# Nanobody variants against a Metabacillus DUF5082 protein

The target is a DUF5082 domain-containing protein from Metabacillus.

Target sequence: MFGESLSGLYEKIHKKEQELLDLKTAGAKLLSLYEDFSSNESLCMEPSLSANTFQGMNANGFERHREYEIFQAYRELKDEQLVQGISMVEYYINKTEDEIEELKNQIAALEAEEKAKND

Starting nanobody, numbered sequentially along its chain: EVQLVESGGGLVQPGGSLRLSCAASGFLFGSLTMSWVRQAPGKGLEWVSYINPVGGPKNYADSVKGRFTISRDNSKNTLYLQMNSLRAEDTASYYCARGGRDIEKARVWGQGTLVTVSS

Computed backbone of the complex, before any changes:
Amino acid sequence: MFGESLSGLYEKIHKKEQELLDLKTAGAKLLSLYEDFSSNESLCMEPSLSANTFQGMNANGFERHREYEIFQAYRELKDEQLVQGISMVEYYINKTEDEIEELKNQIAALEAEEKAKND
Amino acid sequence: EVQLVESGGGLVQPGGSLRLSCAASGFLFGSLTMSWVRQAPGKGLEWVSYINPVGGPKNYADSVKGRFTISRDNSKNTLYLQMNSLRAEDTASYYCARGGRDIEKARVWGQGTLVTVSS
Repeated sequence: MFGESLSGLYEKIHKKEQELLDLKTAGAKLLSLYEDFSSNESLCMEPSLSANTFQGMNANGFERHREYEIFQAYRELKDEQLVQGISMVEYYINKTEDEIEELKNQIAALEAEEKAKND
Repeated sequence: EVQLVESGGGLVQPGGSLRLSCAASGFLFGSLTMSWVRQAPGKGLEWVSYINPVGGPKNYADSVKGRFTISRDNSKNTLYLQMNSLRAEDTASYYCARGGRDIEKARVWGQGTLVTVSS
């Protein structure tokens, strides 16, 4: 058998199926965390985050509001880091599915080759 | 079995509205980016919109921005496209697909639903 035995290929598929389950679990946890961050975002919002608030910070002493900086950091964590993590999980789900399909193709080719030999 | 089934197409006058639905089954809808793609008669495929798993940043082709709204309900495994202010050039078969903006990498496609915008 070229490369790998049928039993070896089935073992690889089993491992990839376990990896898919782990990725699914990770994706669900990240989505739940994103929902928690989204639900709590209004608790961190200042009524003064309007355009008038930014215009009300005079040029003489642009002062950083600690609460505004915390809100911006909160939004960056939610909208950039969590979303990037969710995207990476999706990428690896897709990649792992492709690897499983390739392994199935290798099995089909080996089985077809064996059938042709027995004819 | 993996399936995407679109519905809600039909004949509508210019300026009218339609809401398309796409029912998904047989895969992990809630963890995956979903998109709408359309094909006008005698033309190639045109990406319309995608939505990530969290329903967060939504992305639209310039030709539909401001008129179309993509949404999803992960509890119902359903993708939606609200189409307002329809124009004759919106006449097409509309497909939902698993994937993002790169329609060449879409992994699962529906059968399509026909939208005709005509007076």

All structures and outcomes here are computed from models of the binding interface, not measured.

Step 1. Gly30Tyr puts an aromatic ring in the binder's CDR1, where the glycine only grazes target Leu31. The mutation is predicted to impair binding severely, and the starting design remains the reference. The variant has no reliable binding pose. The ring may not fit, or the loop may need glycine's backbone freedom.

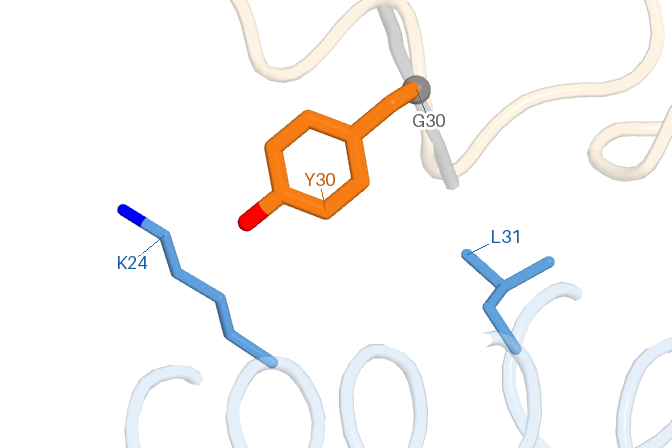
Gly30Tyr overlaid on the reference pose near target Lys24 and Leu31, with the old residue in gray, the new one in orange and target residues in blue. In every panel, a dashed line is a polar contact in that particular model; the description keeps to bonds found in a majority of the models.

Step 2. Gly56Asn adds a small amide to CDR2, at a position with no lasting target contact. The variant ranks higher and becomes the reference. Asn56 makes no steady contact either, so the contacts do not explain the gain.

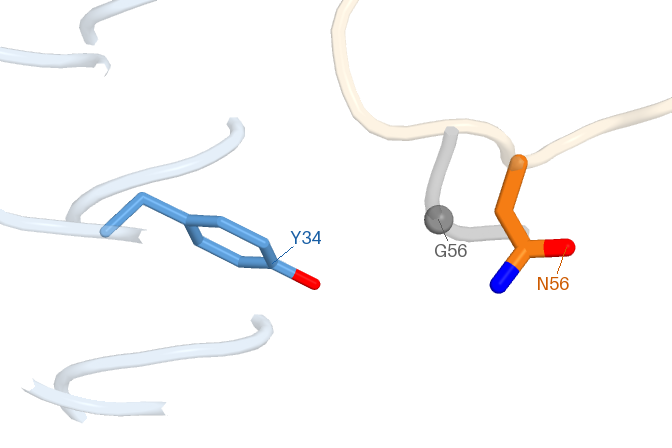
Gly56Asn, shown with target Tyr34.

Step 3. Arg98His replaces a CDR3 arginine that hydrogen-bonds to target Asn94 and forms a salt bridge with target Glu97. The result is a large predicted loss, and Arg98 stays. The variant cannot be placed on the target with confidence. Histidine is shorter and mostly neutral, so it probably lacks the reach and charge to serve both partners.

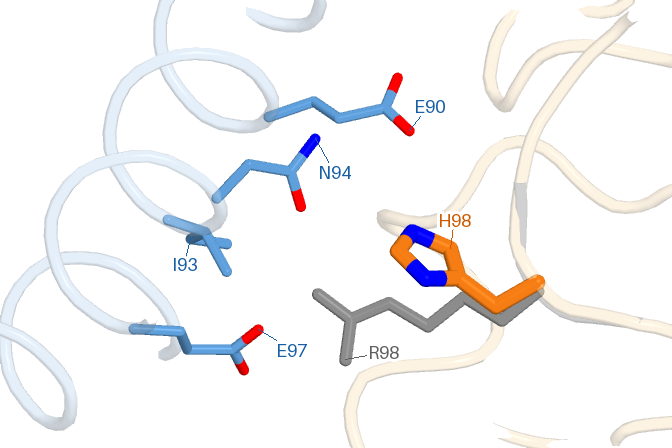
Arg98His overlaid on the reference pose, with target Glu90, Ile93, Asn94 and Glu97.

Step 4. Ser31Leu changes a CDR1 serine that lightly brushes target Gly27, Ala28, Leu31, Glu90 and Ile93. It is expected to enhance affinity and joins Asn56 in the reference. The new leucine packs against target Gly27, Leu31 and Ile93. A glycine leaves a shallow hollow on a helix, and with nonpolar neighbors this one likely suits a hydrocarbon side chain better than a hydroxyl.

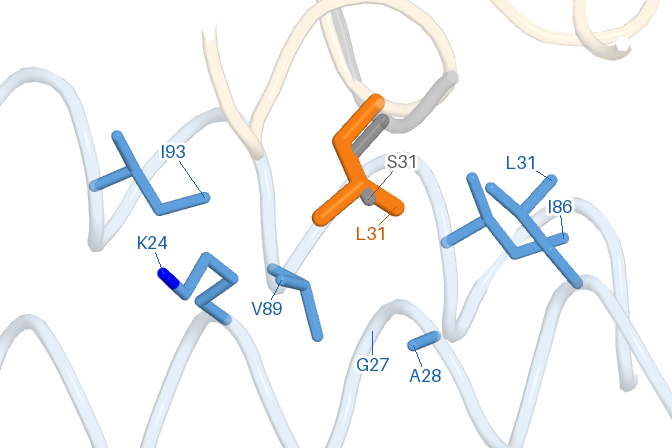
Ser31Leu among target residues including Gly27, Ala28, Leu31 and Ile93.

Step 5. Gly30Ala + Leu31Trp enlarges two adjacent CDR1 residues: the glycine that skims target Leu31, and the leucine resting on target Gly27, Leu31 and Ile93. The pair ranks far lower and is dropped. No dependable pose emerges. Tryptophan may be too large for the patch, or position 30 may not accept a side chain, but the two effects cannot be separated.

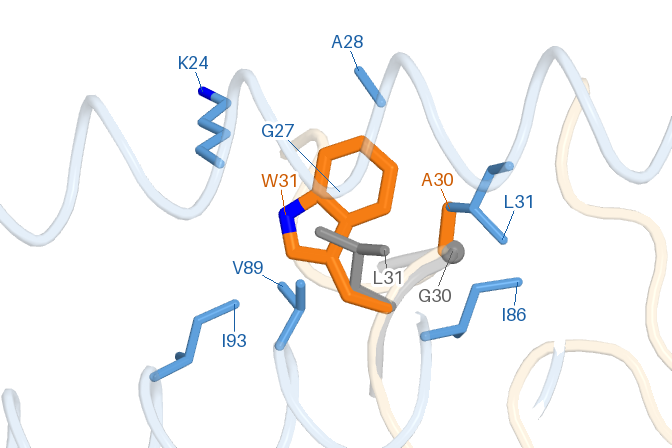
Gly30Ala + Leu31Trp, with target residues including Lys24, Gly27, Leu31 and Ile93.

Step 6. Val54Gln alters a CDR2 valine that sits against target Tyr34 and Val83. Affinity is expected to fall sharply, so the valine is kept. The model settles on no convincing pose. A flexible, polar amide is plausibly a poor substitute for a compact hydrophobic group on this nonpolar surface.

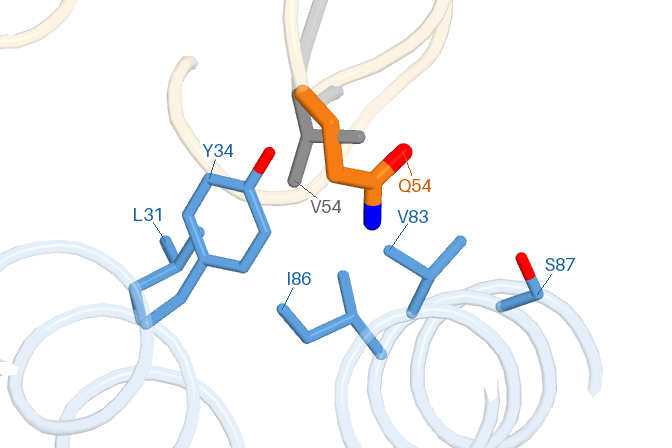
Val54Gln overlaid on the reference pose, near target Tyr34, Val83 and Ile86.

Step 7. Phe27Tyr adds a hydroxyl to a CDR1 ring that has no consistent contact with the target. Predicted binding is essentially unchanged, and the reference keeps Phe27. The tyrosine does lie against target Lys24 and Ile93, but the added contact brings no clear benefit.

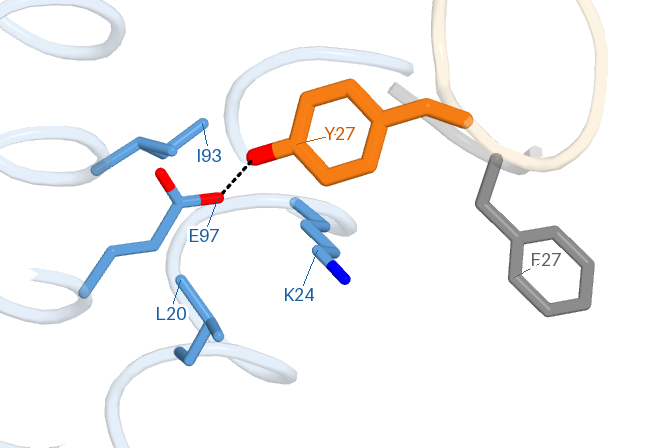
Phe27Tyr, with target Leu20, Lys24, Ile93 and Glu97.

Step 8. Arg107Gln removes a positive charge from CDR3. The arginine lies against target Asn94, hydrogen-bonds to its backbone and forms salt bridges with target Glu97 and Asp98. The mutation is predicted to impair binding greatly and is not carried forward. Gln107 holds no steady contact, which suggests that this acidic stretch of helix calls for a long, positively charged side chain.

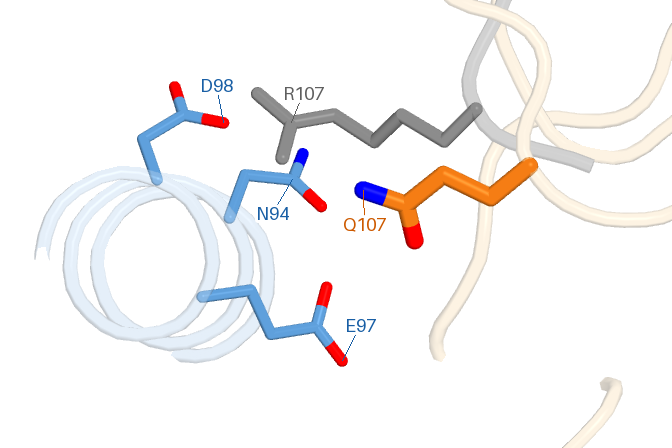
Arg107Gln, with target Asn94, Glu97 and Asp98.

Step 9. Phe27Trp + Pro53Arg changes the CDR1 phenylalanine, which has no stable target contact, and a CDR2 proline that rests on target Ile86. A large predicted loss follows, and the reference stands. Trp27 meets target Lys24 and Ala28, Arg53 still touches target Ile86, and binder Arg107 shifts its packing from target Asn94 to Glu97. Losing the rigid proline may disturb the fit, though this step alone cannot assign the cause.

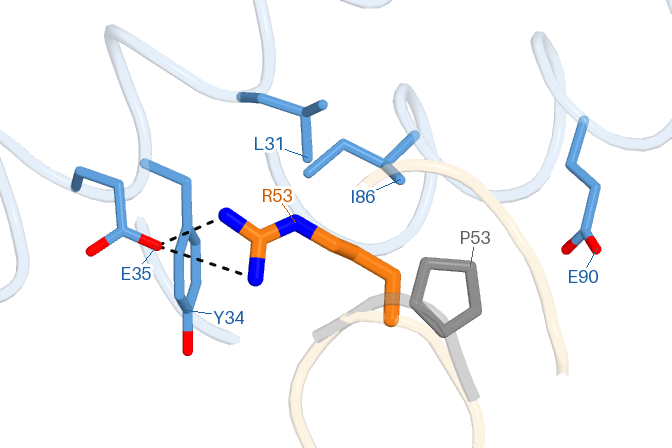
Pro53Arg from the paired mutation, with target residues including Tyr34, Ile86 and Glu90.

Step 10. Leu31Pro puts a compact ring in place of the CDR1 leucine that covers target Gly27, Leu31 and Ile93. The variant ranks about level with the reference, which retains leucine. Proline packs only against target Gly27. Covering that spot may be enough, or a stiffer loop may offset the lost contacts.

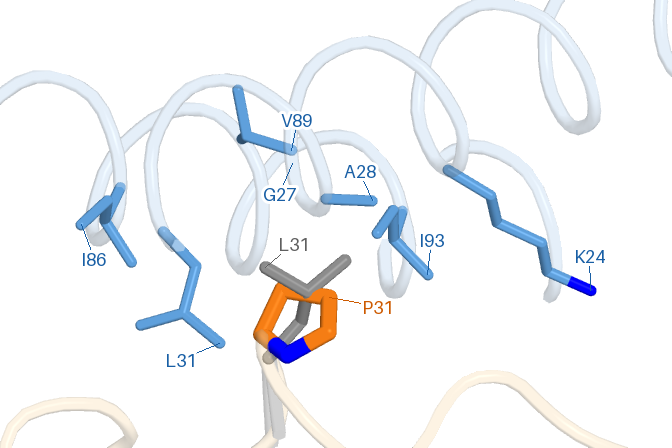
Leu31Pro, with target residues including Gly27, Leu31 and Ile93.

Step 11. Val54Trp brings a much larger side chain to the CDR2 site that touches target Tyr34 and Val83. It is expected to reduce affinity, and Val54 stays. Tryptophan keeps both contacts and also reaches target Ile86. Its nonpolar character may explain why it fares less badly than glutamine, while its bulk may strain the surrounding fit.

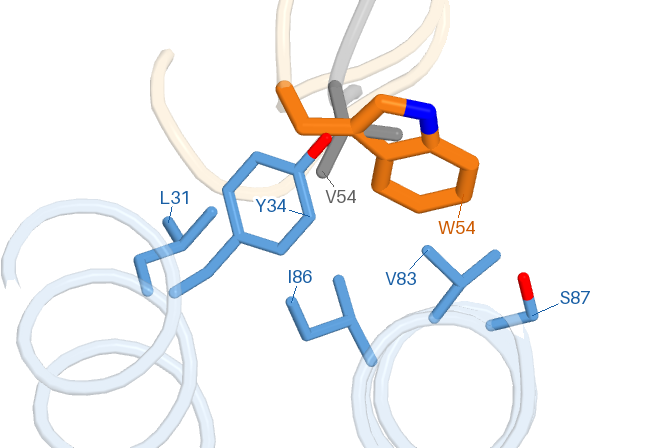
Val54Trp, with target residues including Tyr34, Val83 and Ile86.

Step 12. Val54Met + Arg107Asn replaces the CDR2 valine on target Tyr34 and Val83, along with the CDR3 arginine that engages target Asn94, Glu97 and Asp98. The combination ranks far lower, and neither mutation is kept. Met54 packs against target Tyr34, Val83 and Ile86, whereas Asn107 scarcely reaches target Asp98. Given step 8, the lost salt bridges are the likelier cause, but methionine's own effect is unknown.

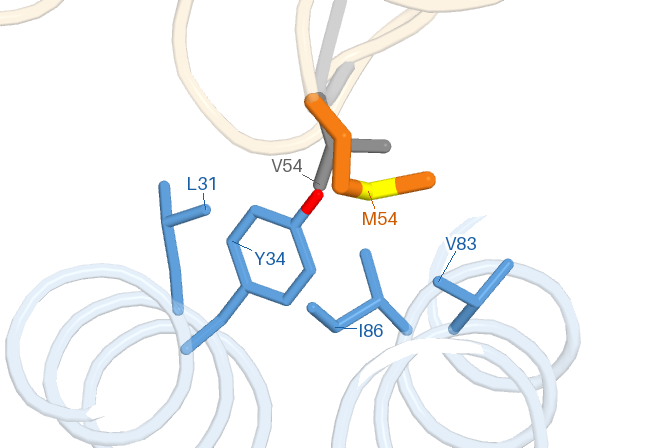
Val54Met from the paired mutation, with target Leu31, Tyr34, Val83 and Ile86.

Step 13. Arg98Asn substitutes a short, neutral amide for the CDR3 arginine paired with target Asn94 and Glu97. Binding is predicted to be much weaker, leaving the reference as it is. Asn98 has no lasting target contact, and binder Arg107 loses its hydrogen bond to the backbone of target Asn94. Arg98 may therefore help position the other arginine as well as making its own bonds.

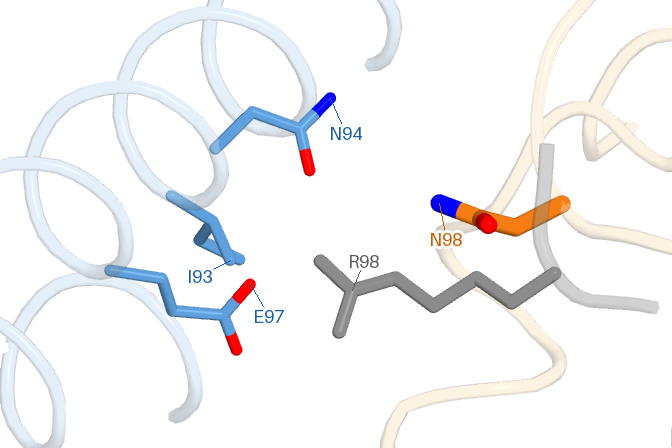
Arg98Asn, with target Ile93, Asn94 and Glu97.

Step 14. Pro53Arg, now alone, replaces the CDR2 proline that contacts target Ile86. It brings a large predicted loss and is set aside. No trustworthy pose is found. Proline probably shapes the loop while offering the isoleucine a small nonpolar face, roles that suit arginine poorly. This mutation could account for the result of step 9 without any contribution from Trp27.

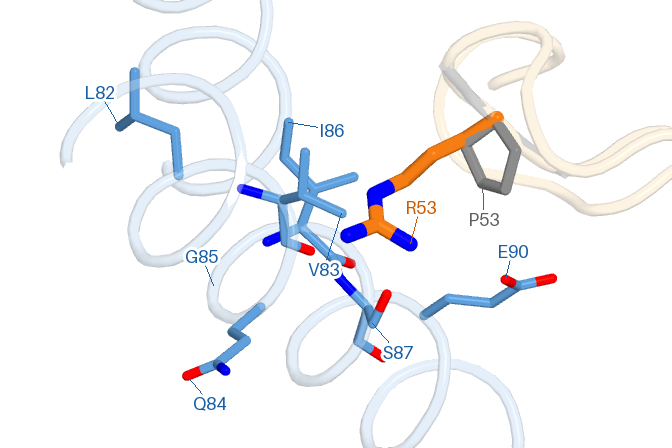
Pro53Arg overlaid on the reference pose, with target residues including Val83, Ile86, Ser87 and Glu90.

Step 15. Leu31Val shortens the CDR1 side chain lying on target Gly27, Leu31 and Ile93. Expected affinity hardly moves, and leucine remains. Valine keeps target Gly27 and Leu31 but gives up Ile93. Together with the proline result, this suggests that a modest nonpolar group over target Gly27 matters more than reaching target Ile93.

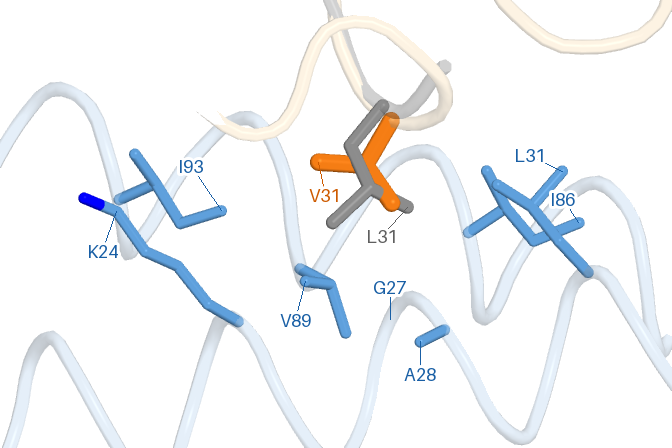
Leu31Val, with target residues including Gly27, Leu31 and Ile93.

Step 16. Leu28Ser + Pro57Asp changes a CDR1 leucine that leans on target Lys24 and a CDR2 proline with no regular target contact. The pair is predicted to improve binding and becomes the reference. Ser28 only grazes target Lys24, and Asp57 makes no steady contact. The contacts offer no explanation for the gain, and neither mutation can be credited alone.

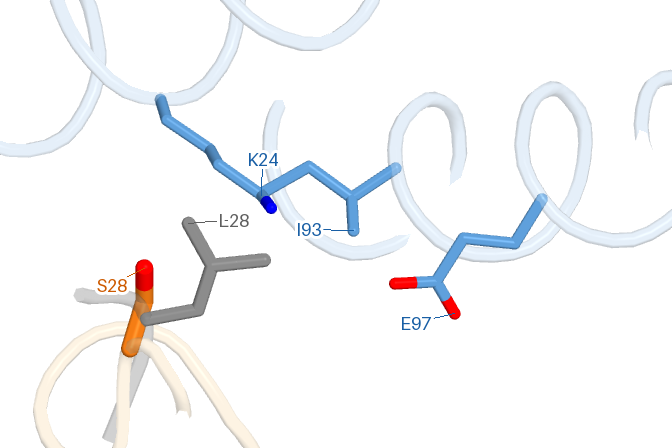
Leu28Ser from the paired mutation, with target Lys24, Ile93 and Glu97.

The best design overall carries Leu28Ser + Ser31Leu + Gly56Asn + Pro57Asp. It ranks far higher than the start, and its interface is predicted with moderate confidence.

Final sequence: EVQLVESGGGLVQPGGSLRLSCAASGFSFGLLTMSWVRQAPGKGLEWVSYINPVGNDKNYADSVKGRFTISRDNSKNTLYLQMNSLRAEDTASYYCARGGRDIEKARVWGQGTLVTVSS

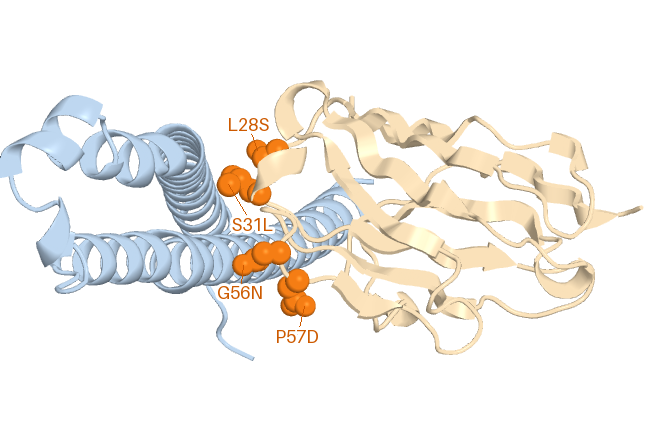
The whole final complex, with the target in pale blue, the binder in pale orange and side chains that differ from the start as orange spheres.

Against this helical surface, the predictions favor a binder that combines positive charge with compact nonpolar packing. In CDR3, Arg98 engages target Asn94 and Glu97, while Arg107 engages target Asn94, Glu97 and Asp98. Every variant with a shorter, uncharged residue at either position ranks far lower.

In CDR1, the predictions favor a small or medium nonpolar residue at position 31, with leucine, valine and proline ranking alike. In the final design, the leucine there covers target Lys24, Gly27, Leu31 and Ile93. Binder Leu32 packs against target Glu90, and binder Thr33 hydrogen-bonds to it through both backbone and side chain, although neither position is varied. In CDR2, the favored residues are Pro53 against target Ile86 and Val54 against target Tyr34. Polar residues are accommodated at binder positions 28, 56 and 57, where they make little or no contact.

The predictions argue against replacing either CDR3 arginine with a shorter, neutral residue, and against tyrosine at binder position 30, arginine at 53, and a polar or very bulky residue at 54. Enlarging positions 30 and 31 together is also disfavored. Extra contact alone, as with binder Tyr27 or Trp54, does not bring a predicted gain.